The target is a Roadblock/LAMTOR2 domain-containing protein from Acidobacteriota.

Target sequence: MNFGELVKPVTACPGLLALAIADREGIAVESWGPEAAEAEEVVAEYTGFLRELTTANRELKLGDLHQVVIAGSQRTIVVTFITSDYYLFAVVDKDGNLGKTRFQSRVAAWRLRPEFT

Starting minibinder sequence: QDVTVVPVPFQPASSDGYRMLVFKVKKLTSKAFQQILEMMRKIAKEDPEAFIPFDEGDDEAFEKFVKKLLKEAAEEGDDDDDSVFIFIEFPLQ

Computed backbone of the complex, before any changes:
Amino acid sequence: MNFGELVKPVTACPGLLALAIADREGIAVESWGPEAAEAEEVVAEYTGFLRELTTANRELKLGDLHQVVIAGSQRTIVVTFITSDYYLFAVVDKDGNLGKTRFQSRVAAWRLRPEFT
Amino acid sequence: QDVTVVPVPFQPASSDGYRMLVFKVKKLTSKAFQQILEMMRKIAKEDPEAFIPFDEGDDEAFEKFVKKLLKEAAEEGDDDDDSVFIFIEFPLQ
């Protein structure tokens, strides 16, 4: 029920600029962080790719998608699937703690899963 | 041409780990996304050994690898070349 408490370990990670829970259409259920509004627009941009990747993964029988990391020079995006229809979208600054964010995102997705099934 | 598979010298993980595929993308566009999907389908059918075993739980090693790739790309790229690396992770079958 209180998504903020379940994701707090992620939003507390050093250099975390934004975190969003989004559905497969790219609509944010909720978002946090100083750049949350900007991240919601970026989520929409990646939604088509993530949906098609999920479809391809299913067709190829590679198991459920787990995480996708998109690393650029200024920031890194960590996508962590809660279910096939919902995911966490974390934006980490180039000087942020990517390893901790990746770990905490997996934990948060696991804790959130009962709320989205 | 704008998307290449990154050869990754990962240490072998146990059979209980995950598999990973890494792409280097010169420009992150919708066309690049389609190229990644096409390459993934082709690799899965023709070269499944390109999916590299990876120990998901070693997040520090993952971060070091990401930073290494970004540093190498910065040393090789043009001023406007903002290369992006995409890591796609699957559980072992």
């Amino acid at each position: 029920m209180n998504f903020g408490e379940l994701v707090k370990p992620v939003t507390a990670c050093p250099g975390l600029l934004a975190l969003a829970i989004a559905d497969r259409e790219g609509i944010a259920v909720e978002s946090w962080g100083p750049e949350a509004a900007e991240a919601e627009e970026v989520v929409a941009e990646y939604t088509g790719f993530l949906r098609e990747l999920t479809t391809a993964n299913r067709e190829l029988k590679l198991g459920d998608l787990h995480q996708v990391v998109i690393a650029g020079s200024q920031r890194t995006i960590v996508v962590t699937f809660i279910t096939s229809d919902y995911y966490l979208f974390a934006v980490v600054d180039k000087d942020g703690n990517l390893g901790k964010t990746r770990f905490q995102s997996r934990v948060a997705a696991w804790r959130l899963r009962p709320e989205f099934t | 041409q704008d998307v290449t598979v990154v050869p990754v010298p990962f240490q072998p993980a146990s059979s209980d780990g995950y598999r990973m595929l890494v792409f280097k993308v010169k420009k992150l566009t919708s066309k690049a996304f389609q190229q990644i999907l096409e390459m993934m389908r082709k690799i899965a059918k023709e070269d499944p050994e390109a999916f590299i075993p990876f120990d998901e739980g070693d997040d520090e090693a993952f971060e070091k690898f990401v930073k290494k790739l970004l540093k190498e790309a910065a040393e090789e790229g043009d001023d406007d070349d903002d290369s992006v690396f995409i890591f796609i992770e699957f559980p072992l079958q």

All structures and binding effects described here come from computer modelling, and none was measured.

The first mutant of the binder is p.Asp59Gly + p.Phe87Trp. Asp59, in helix 2, forms salt bridges with target Arg102 and Arg106, while Phe87, in strand 2, pairs its backbone with target Val69. Predicted affinity falls sharply. Trp87 keeps the pairing and reaches Arg102, but Gly59 loses hold of the target, and binder Glu56 leaves target His66. Removing a negative charge beside the arginines is a plausible cause, though the bulkier tryptophan may contribute.

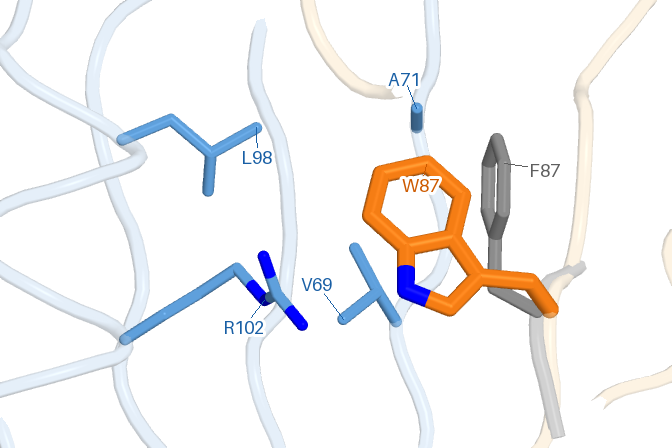
The site of p.Phe87Trp with target Val69, Ala71, Leu98 and Arg102, showing the old side chain in gray, the new in orange and the target in blue. In every panel, a dashed line is a polar contact in that particular model; the discussion ignores those that don't recur across predictions.

In p.Phe33Leu + p.Asp59Leu + p.Glu63Asp, Asp59 changes alongside Phe33 of helix 1, which rests against target Tyr46 and Phe49, and Glu63 of helix 2, which hydrogen-bonds to the target backbone at Leu98 and Gly99. Predicted binding is greatly reduced. Leu33 misses Tyr46, Asp63 bonds only to Leu98, and Leu59 cannot form salt bridges. Any of these losses could matter.

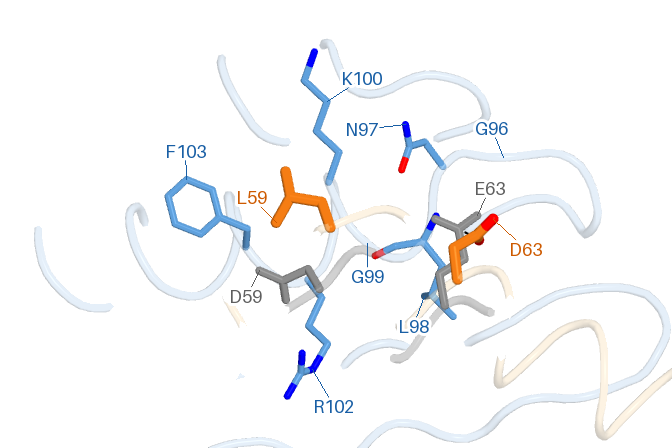
p.Asp59Leu and p.Glu63Asp near target Leu98, Gly99, Arg102 and Phe103.

The mutant p.Asp59Leu + p.Phe87Ser again replaces the arginines' partner and the ring lying over target Val69. Predicted affinity is much lower. Ser87 retains only the backbone pairing, and Leu59 touches target Arg102 and Phe103. Hydrophobic contact seems a poor substitute for charge here, although the missing ring confounds the comparison.

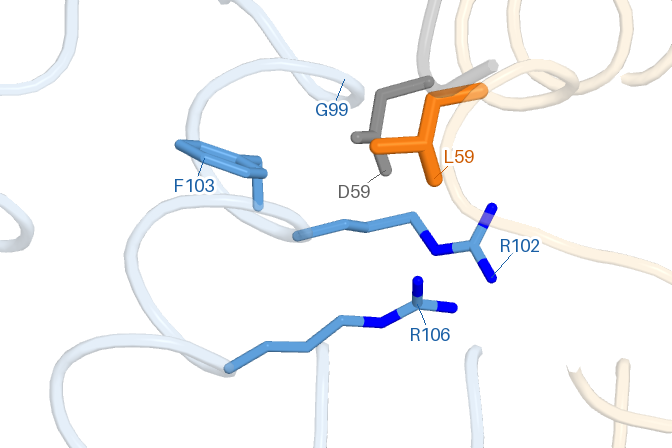
p.Asp59Leu with target Gly99, Arg102, Phe103 and Arg106.

Next, p.Phe33Met + p.Asp59Glu + p.Ile88Phe alters Phe33, Asp59 and a strand 2 isoleucine that contacts target Leu53. Predicted affinity falls steeply. Glu59 preserves both salt bridges but loses target Phe103, Met33 loses Tyr46, and Phe88 spreads to Phe49, Leu65 and Val68. Keeping the charge does not protect this combination, perhaps because aspartate's length matters too, or because Phe88 crowds the interface.

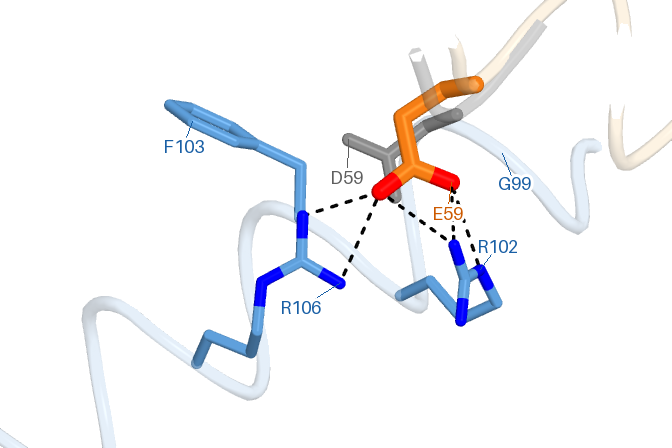
p.Asp59Glu with target Gly99, Arg102, Phe103 and Arg106.

The combination p.Leu37Val + p.Met40Phe + p.Phe90Ile involves two helix 1 residues: Leu37 touches target Phe49, Glu52 and Leu53, and Met40 touches Leu53. Phe90, in strand 2, meets target Leu62. Predicted binding is improved, and this becomes the working design. Val37 gives up Leu53, Ile90 keeps Leu62, and Phe40 spans Leu53, Ala56, Asn57 and Leu62. Binder Arg41 also gains a salt bridge to target Glu59. The ring probably fills this largely hydrophobic patch better, with its smaller neighbours perhaps making room, but no mutation is tested alone.

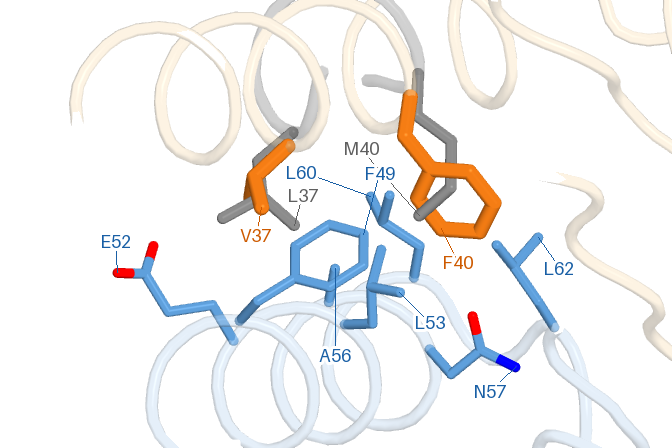
p.Met40Phe and p.Leu37Val with target Phe49, Glu52, Leu53, Ala56, Asn57 and Leu62.

On this background, p.Phe40Thr + p.Gln93Thr replaces that broadly engaged ring and the terminal glutamine, which only grazes target Leu62. Predicted affinity is lower. Thr40 reaches just Leu53, and Thr93 remains peripheral, so an underfilled patch at position 40 is the likelier explanation.

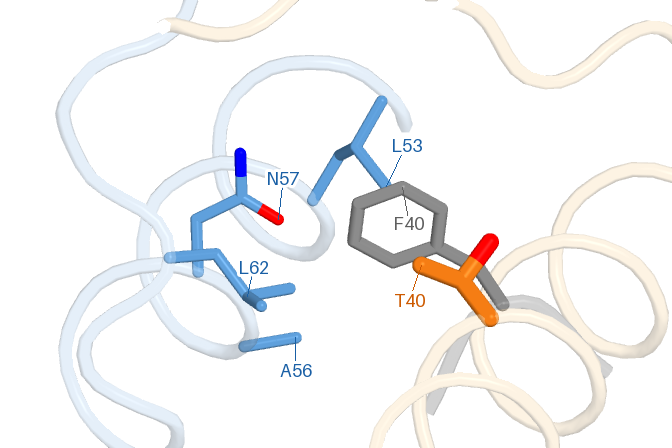
p.Phe40Thr with target Leu53, Ala56, Asn57 and Leu62.

In p.Phe33Met + p.Val37Asp + p.Phe87Leu, the original residues contact target Tyr46 and Phe49, Phe49 and Glu52, and Val69, respectively. Predicted binding is reduced. All those partners remain, though binder Arg41 leaves target Leu60. The chemistry may be less suitable, since Asp37 puts a negative charge beside a glutamate and a hydrophobic ring.

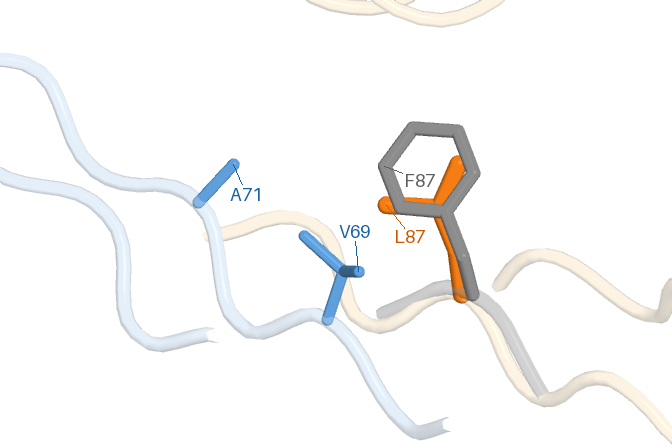
p.Phe87Leu beside target Val69 and Ala71.

The pair p.Ile88Met + p.Gln93Asn changes the strand residue facing target Leu53 and the loosely engaged terminus. Predicted affinity falls. Met88 still meets Leu53, while Asn93 makes no lasting contact. These small differences explain little, though β-branched isoleucine generally suits a strand better than methionine does.

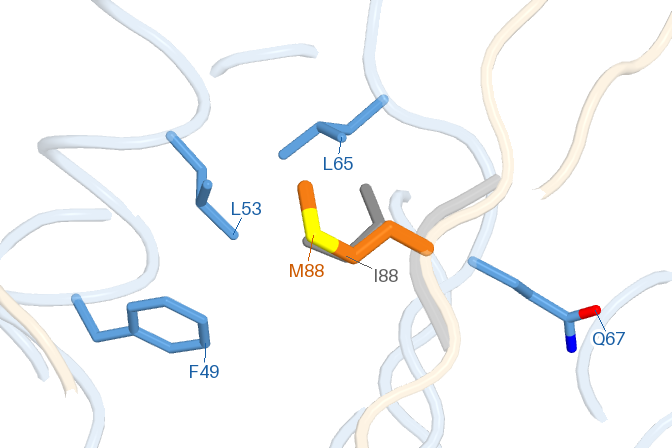
p.Ile88Met with target Phe49, Leu53, Leu65 and Gln67.

Aromatic residues enter with p.Phe33Tyr + p.Glu56Tyr + p.Glu63Phe. Phe33 lies against target Tyr46 and Phe49, the loop residue Glu56 bonds to His66 and forms a salt bridge with Arg106, and Glu63 bonds to the Gly99 backbone. Predicted binding is strongly reduced. Tyr33 keeps its partners, but Tyr56 trades the salt bridge for a hydrogen bond, and Phe63 lies along target Asn97 to Gly99 without bonding. Ring contacts apparently fail to replace the acids' polar interactions.

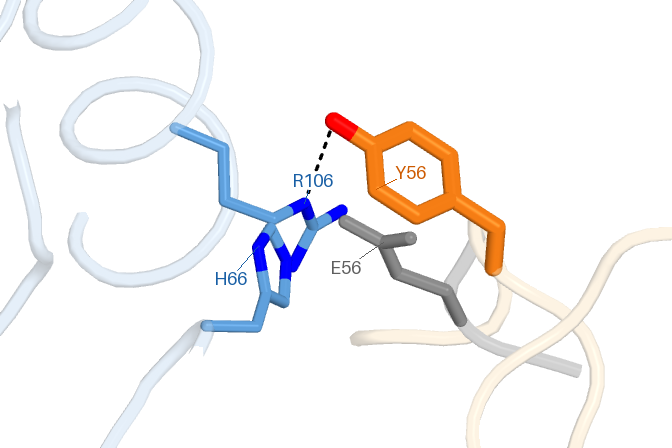
p.Glu56Tyr with target His66 and Arg106.

With p.Gly57Glu + p.Val84Phe, the changes fall on a loop glycine that brushes target Arg106 and a strand 2 valine that skims Ile70 and Ala71. Predicted binding is essentially unchanged, and neither mutation is kept. Phe84 meets target Gly72, but Glu57 forms no salt bridge. An added acid probably helps only if it is positioned to engage the arginine.

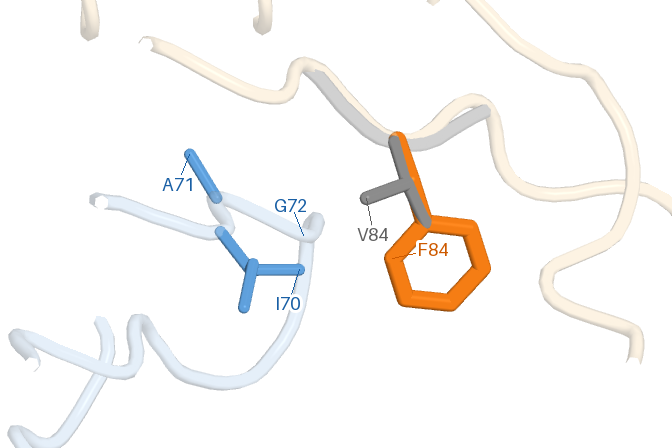
p.Val84Phe beside target Ile70, Ala71 and Gly72.

The mutant p.Leu70Tyr + p.Phe87Trp enlarges a helix 2 residue touching target Ala71 and Gly72, along with the ring over Val69. Predicted affinity is far lower. Tyr70 adds a bond to the Ala71 backbone and reaches Ser73, and Trp87 holds Val69, yet binder Glu56 loses contacts with target His66, Arg102 and Arg106. The extra bulk may shift how the binder sits.

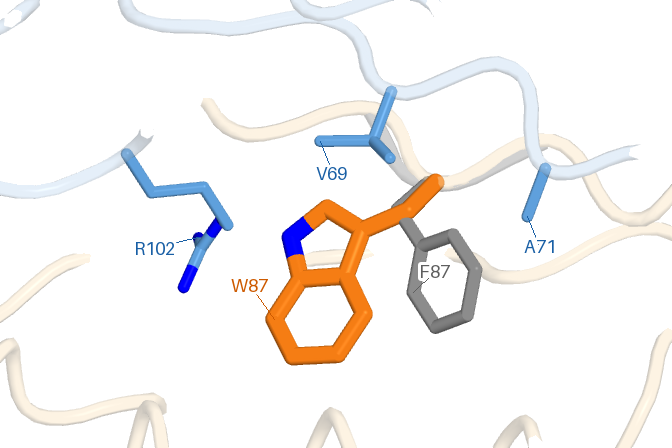
p.Phe87Trp with target Val69, Ala71 and Arg102.

In p.Phe40Met + p.Glu56Asp + p.Gln93Asn, the residues replaced are the ring spanning target Leu53 to Leu62, the acid between His66 and Arg106, and the terminus near Leu62. Predicted affinity falls. Asp56 keeps the His66 bond and bridges both target arginines, Asn93 lies free, and Met40 reaches only Leu53. As with threonine, reduced coverage at position 40 is the leading suspect.

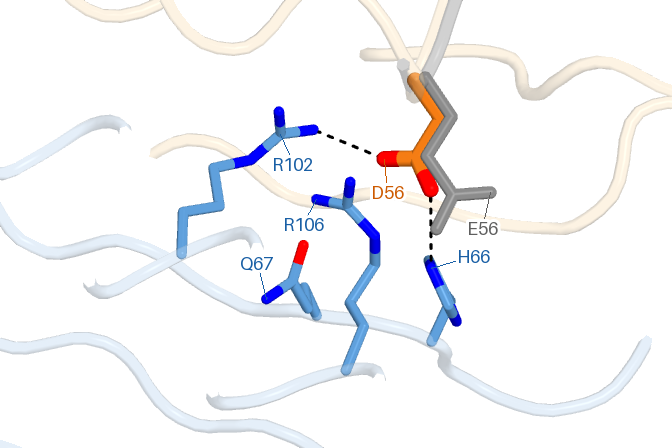
p.Glu56Asp with target His66, Gln67, Arg102 and Arg106.

Next comes p.Val37Thr + p.Glu56Tyr + p.Phe85Trp. Val37 touches target Phe49 and Glu52, Glu56 pairs with Arg106, and Phe85 in strand 2 bonds through its backbone to Ala71. Predicted binding is reduced. Trp85 preserves that bond, but Thr37 loses Phe49, binder Leu70 leaves Ala71, and Tyr56 offers His66 and Arg106 hydrogen bonds without a charge. Both hydrophobic and ionic losses may contribute.

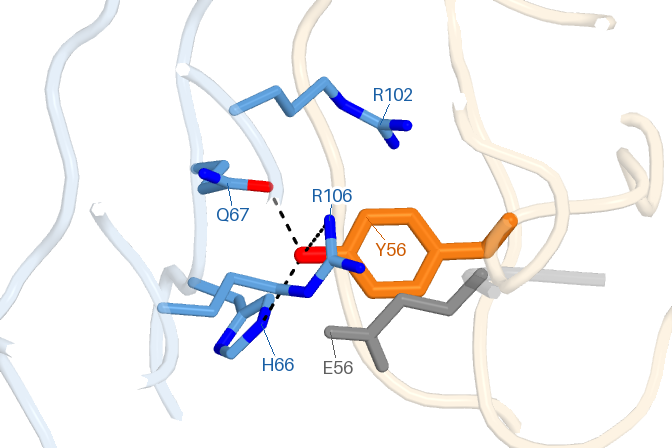
p.Glu56Tyr with target His66, Gln67, Arg102 and Arg106.

The mutant p.Arg19Phe + p.Ile90Met + p.Pro91Leu alters Arg19 in strand 1, which scarcely reaches target Leu62, and two strand 2 residues: Ile90 against Leu62, and Pro91 against Gly63 and Asp64. Predicted affinity holds about level, so the working design stands. Phe19 makes no persistent contact, and Met90 keeps Leu62. Leu91, which has the amide hydrogen that proline lacks, forms a backbone bond with Asp64, without evident net benefit.

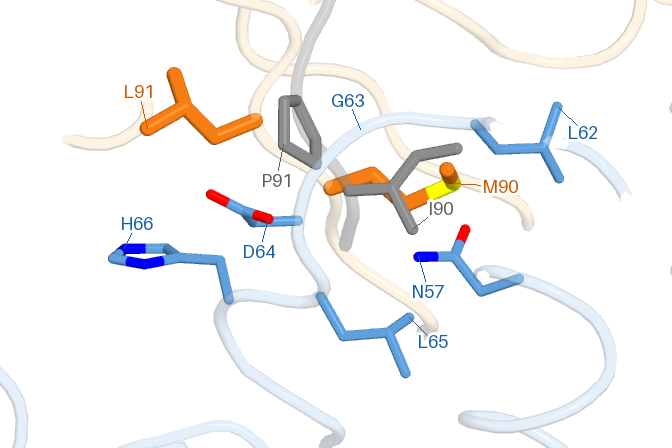
p.Ile90Met and p.Pro91Leu along target Leu62, Gly63, Asp64 and Leu65.

Helix 2 carries all of p.Asp59Asn + p.Val66Ala + p.Leu70Met. Asp59 bridges the target arginines, Val66 touches Leu98, and Leu70 touches Ala71 and Gly72. Predicted affinity falls a long way. Asn59 hydrogen-bonds to Arg102 but loses the salt bridges and Phe103, Ala66 hardly reaches Leu98, and Met70 extends to Ser73. Binder Glu56 lets go of target His66, as with every Asp59 replacement, suggesting that aspartate's charge and shape together organise this region.

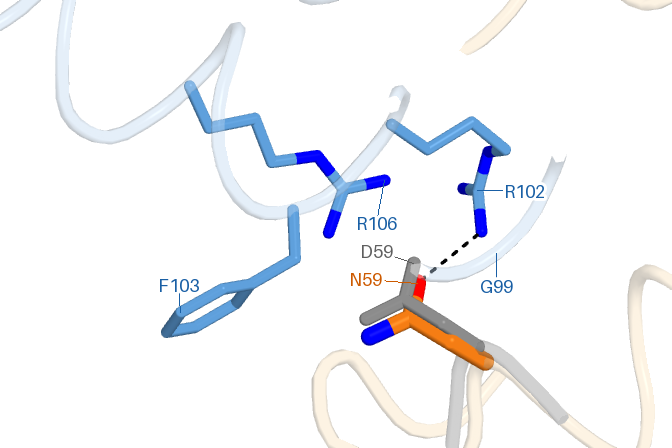
p.Asp59Asn with target Gly99, Arg102, Phe103 and Arg106.

Two side chains shorten in p.Ile36Val + p.Glu56Asp: Ile36 of helix 1 contacts target Phe49, and Glu56 engages His66 and Arg106. Predicted binding is effectively unchanged, and the mutations are not carried forward. Val36 retains Phe49, and Asp56 again bonds to His66 and bridges both arginines. Either acid seems acceptable, which points the earlier loss with Asp56 toward its companions, p.Phe40Met and p.Gln93Asn.

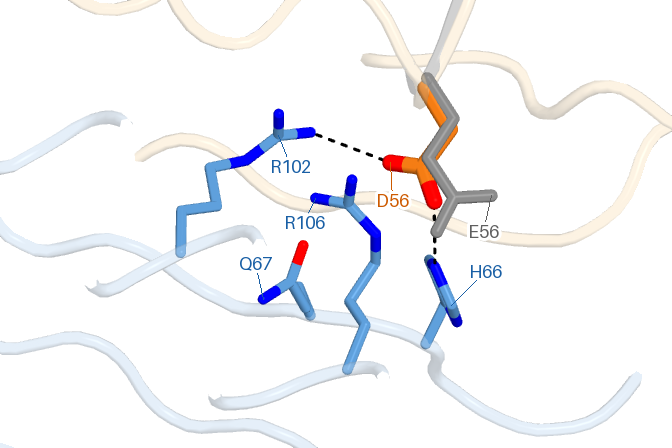
p.Glu56Asp with target His66, Gln67, Arg102 and Arg106.

In p.Ile52Ser + p.Pro91Lys, Ile52 is a loop residue with no regular target partner, and Pro91 lies against target Gly63 and Asp64. Predicted affinity rises, making this the working design. Ser52 stays out of contact, while Lys91 forms a backbone bond with Asp64. Binder Phe40 and Ala44 also gain target Leu60, and Ile90 gains Gly63. Longer strand pairing may help, but Leu91 made the same bond without a gain, so lysine's charge or an indirect effect of Ser52 may matter.

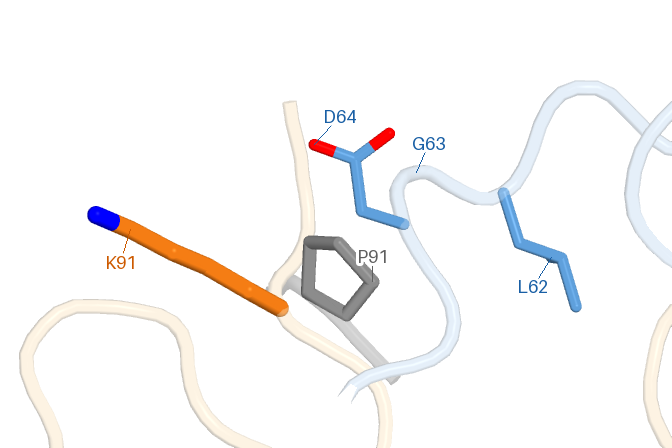
p.Pro91Lys beside target Leu62, Gly63 and Asp64.

The mutant p.Glu56Arg + p.Glu63Arg + p.Phe85Ile reverses the charges that face target Arg106 and the Gly99 backbone, and changes the residue paired with Ala71. Predicted affinity is lower. Ile85 keeps the pairing, but Arg63 disengages, Arg56 sits close to the like-charged Arg106, and binder Asp59 loses its bridge to that arginine. Electrostatic repulsion is a likely contributor.

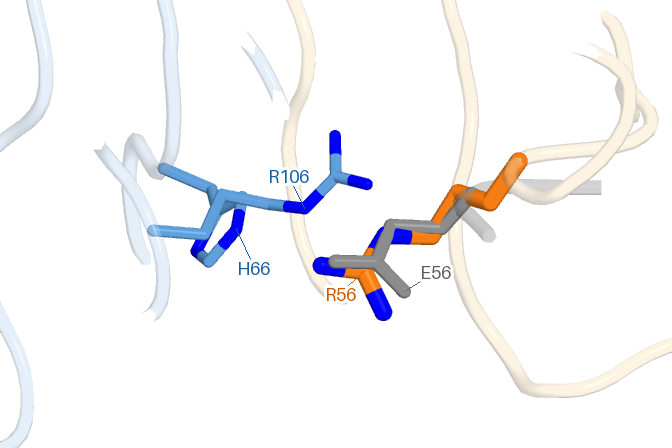
p.Glu56Arg with target His66 and Arg106.

In p.Phe40Ile + p.Arg41Met, Phe40 starts out covering the target patch from Leu53 to Leu62, while Arg41 touches Ala56 and Leu60 and pairs with Glu59. Predicted binding is reduced. Ile40 only brushes the leucines, and Met41 keeps Ala56 and Leu60 but loses the salt bridge. Hydrophobicity alone seems insufficient without the ring's reach and the arginine's charge.

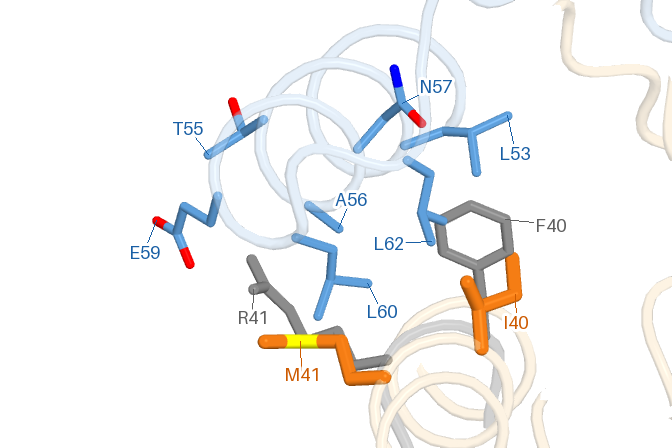
p.Phe40Ile and p.Arg41Met with target Leu53, Ala56, Asn57, Glu59, Leu60 and Leu62.

The best design overall carries p.Leu37Val + p.Met40Phe + p.Ile52Ser + p.Phe90Ile + p.Pro91Lys. Its predicted affinity is much higher than the starting design's, and its interface is modelled with confidence.

Final minibinder sequence: QDVTVVPVPFQPASSDGYRMLVFKVKKLTSKAFQQIVEMFRKIAKEDPEAFSPFDEGDDEAFEKFVKKLLKEAAEEGDDDDDSVFIFIEIKLQ

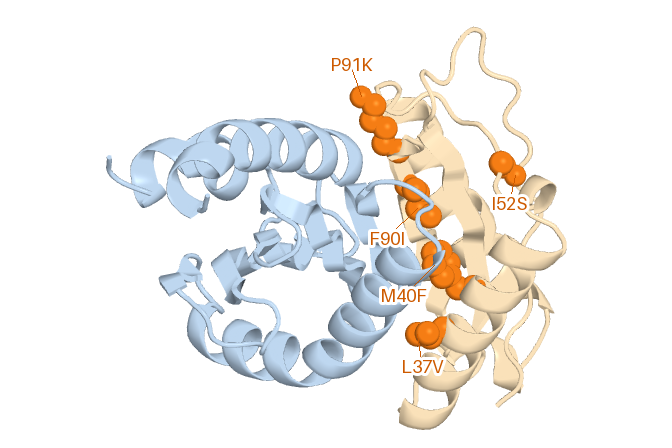
The final complex, with the target in pale blue, the binder in pale orange and side chains that differ from the start as orange spheres.

Although mutations were always tested in groups, the predictions favor three features. The first is hydrophobic cover from helix 1: binder Phe33, Ile36 and Val37 around target Tyr46 and Phe49, and a broad ring at position 40 over Leu53, Leu60 and Leu62, with Arg41 pairing with target Glu59. The second is backbone pairing from binder residues 85 to 91 along target Ala71 to Asp64, with Phe87 over Val69, Ile88 against Leu53, and lysine at 91 alongside Ser52 in the loop. The third is a set of acids: aspartate at 59 and either acid at 56 facing target Arg102 and Arg106, and Glu63 bonding to the Gly99 backbone.

The predictions argue against neutralising or reversing those acids, replacing Phe40 with a smaller or more flexible residue, making position 37 polar, or adding bulk at 70, 87 and 88. Binder positions 19, 57 and 84 appear tolerant, but offer no predicted gain with the residues tried.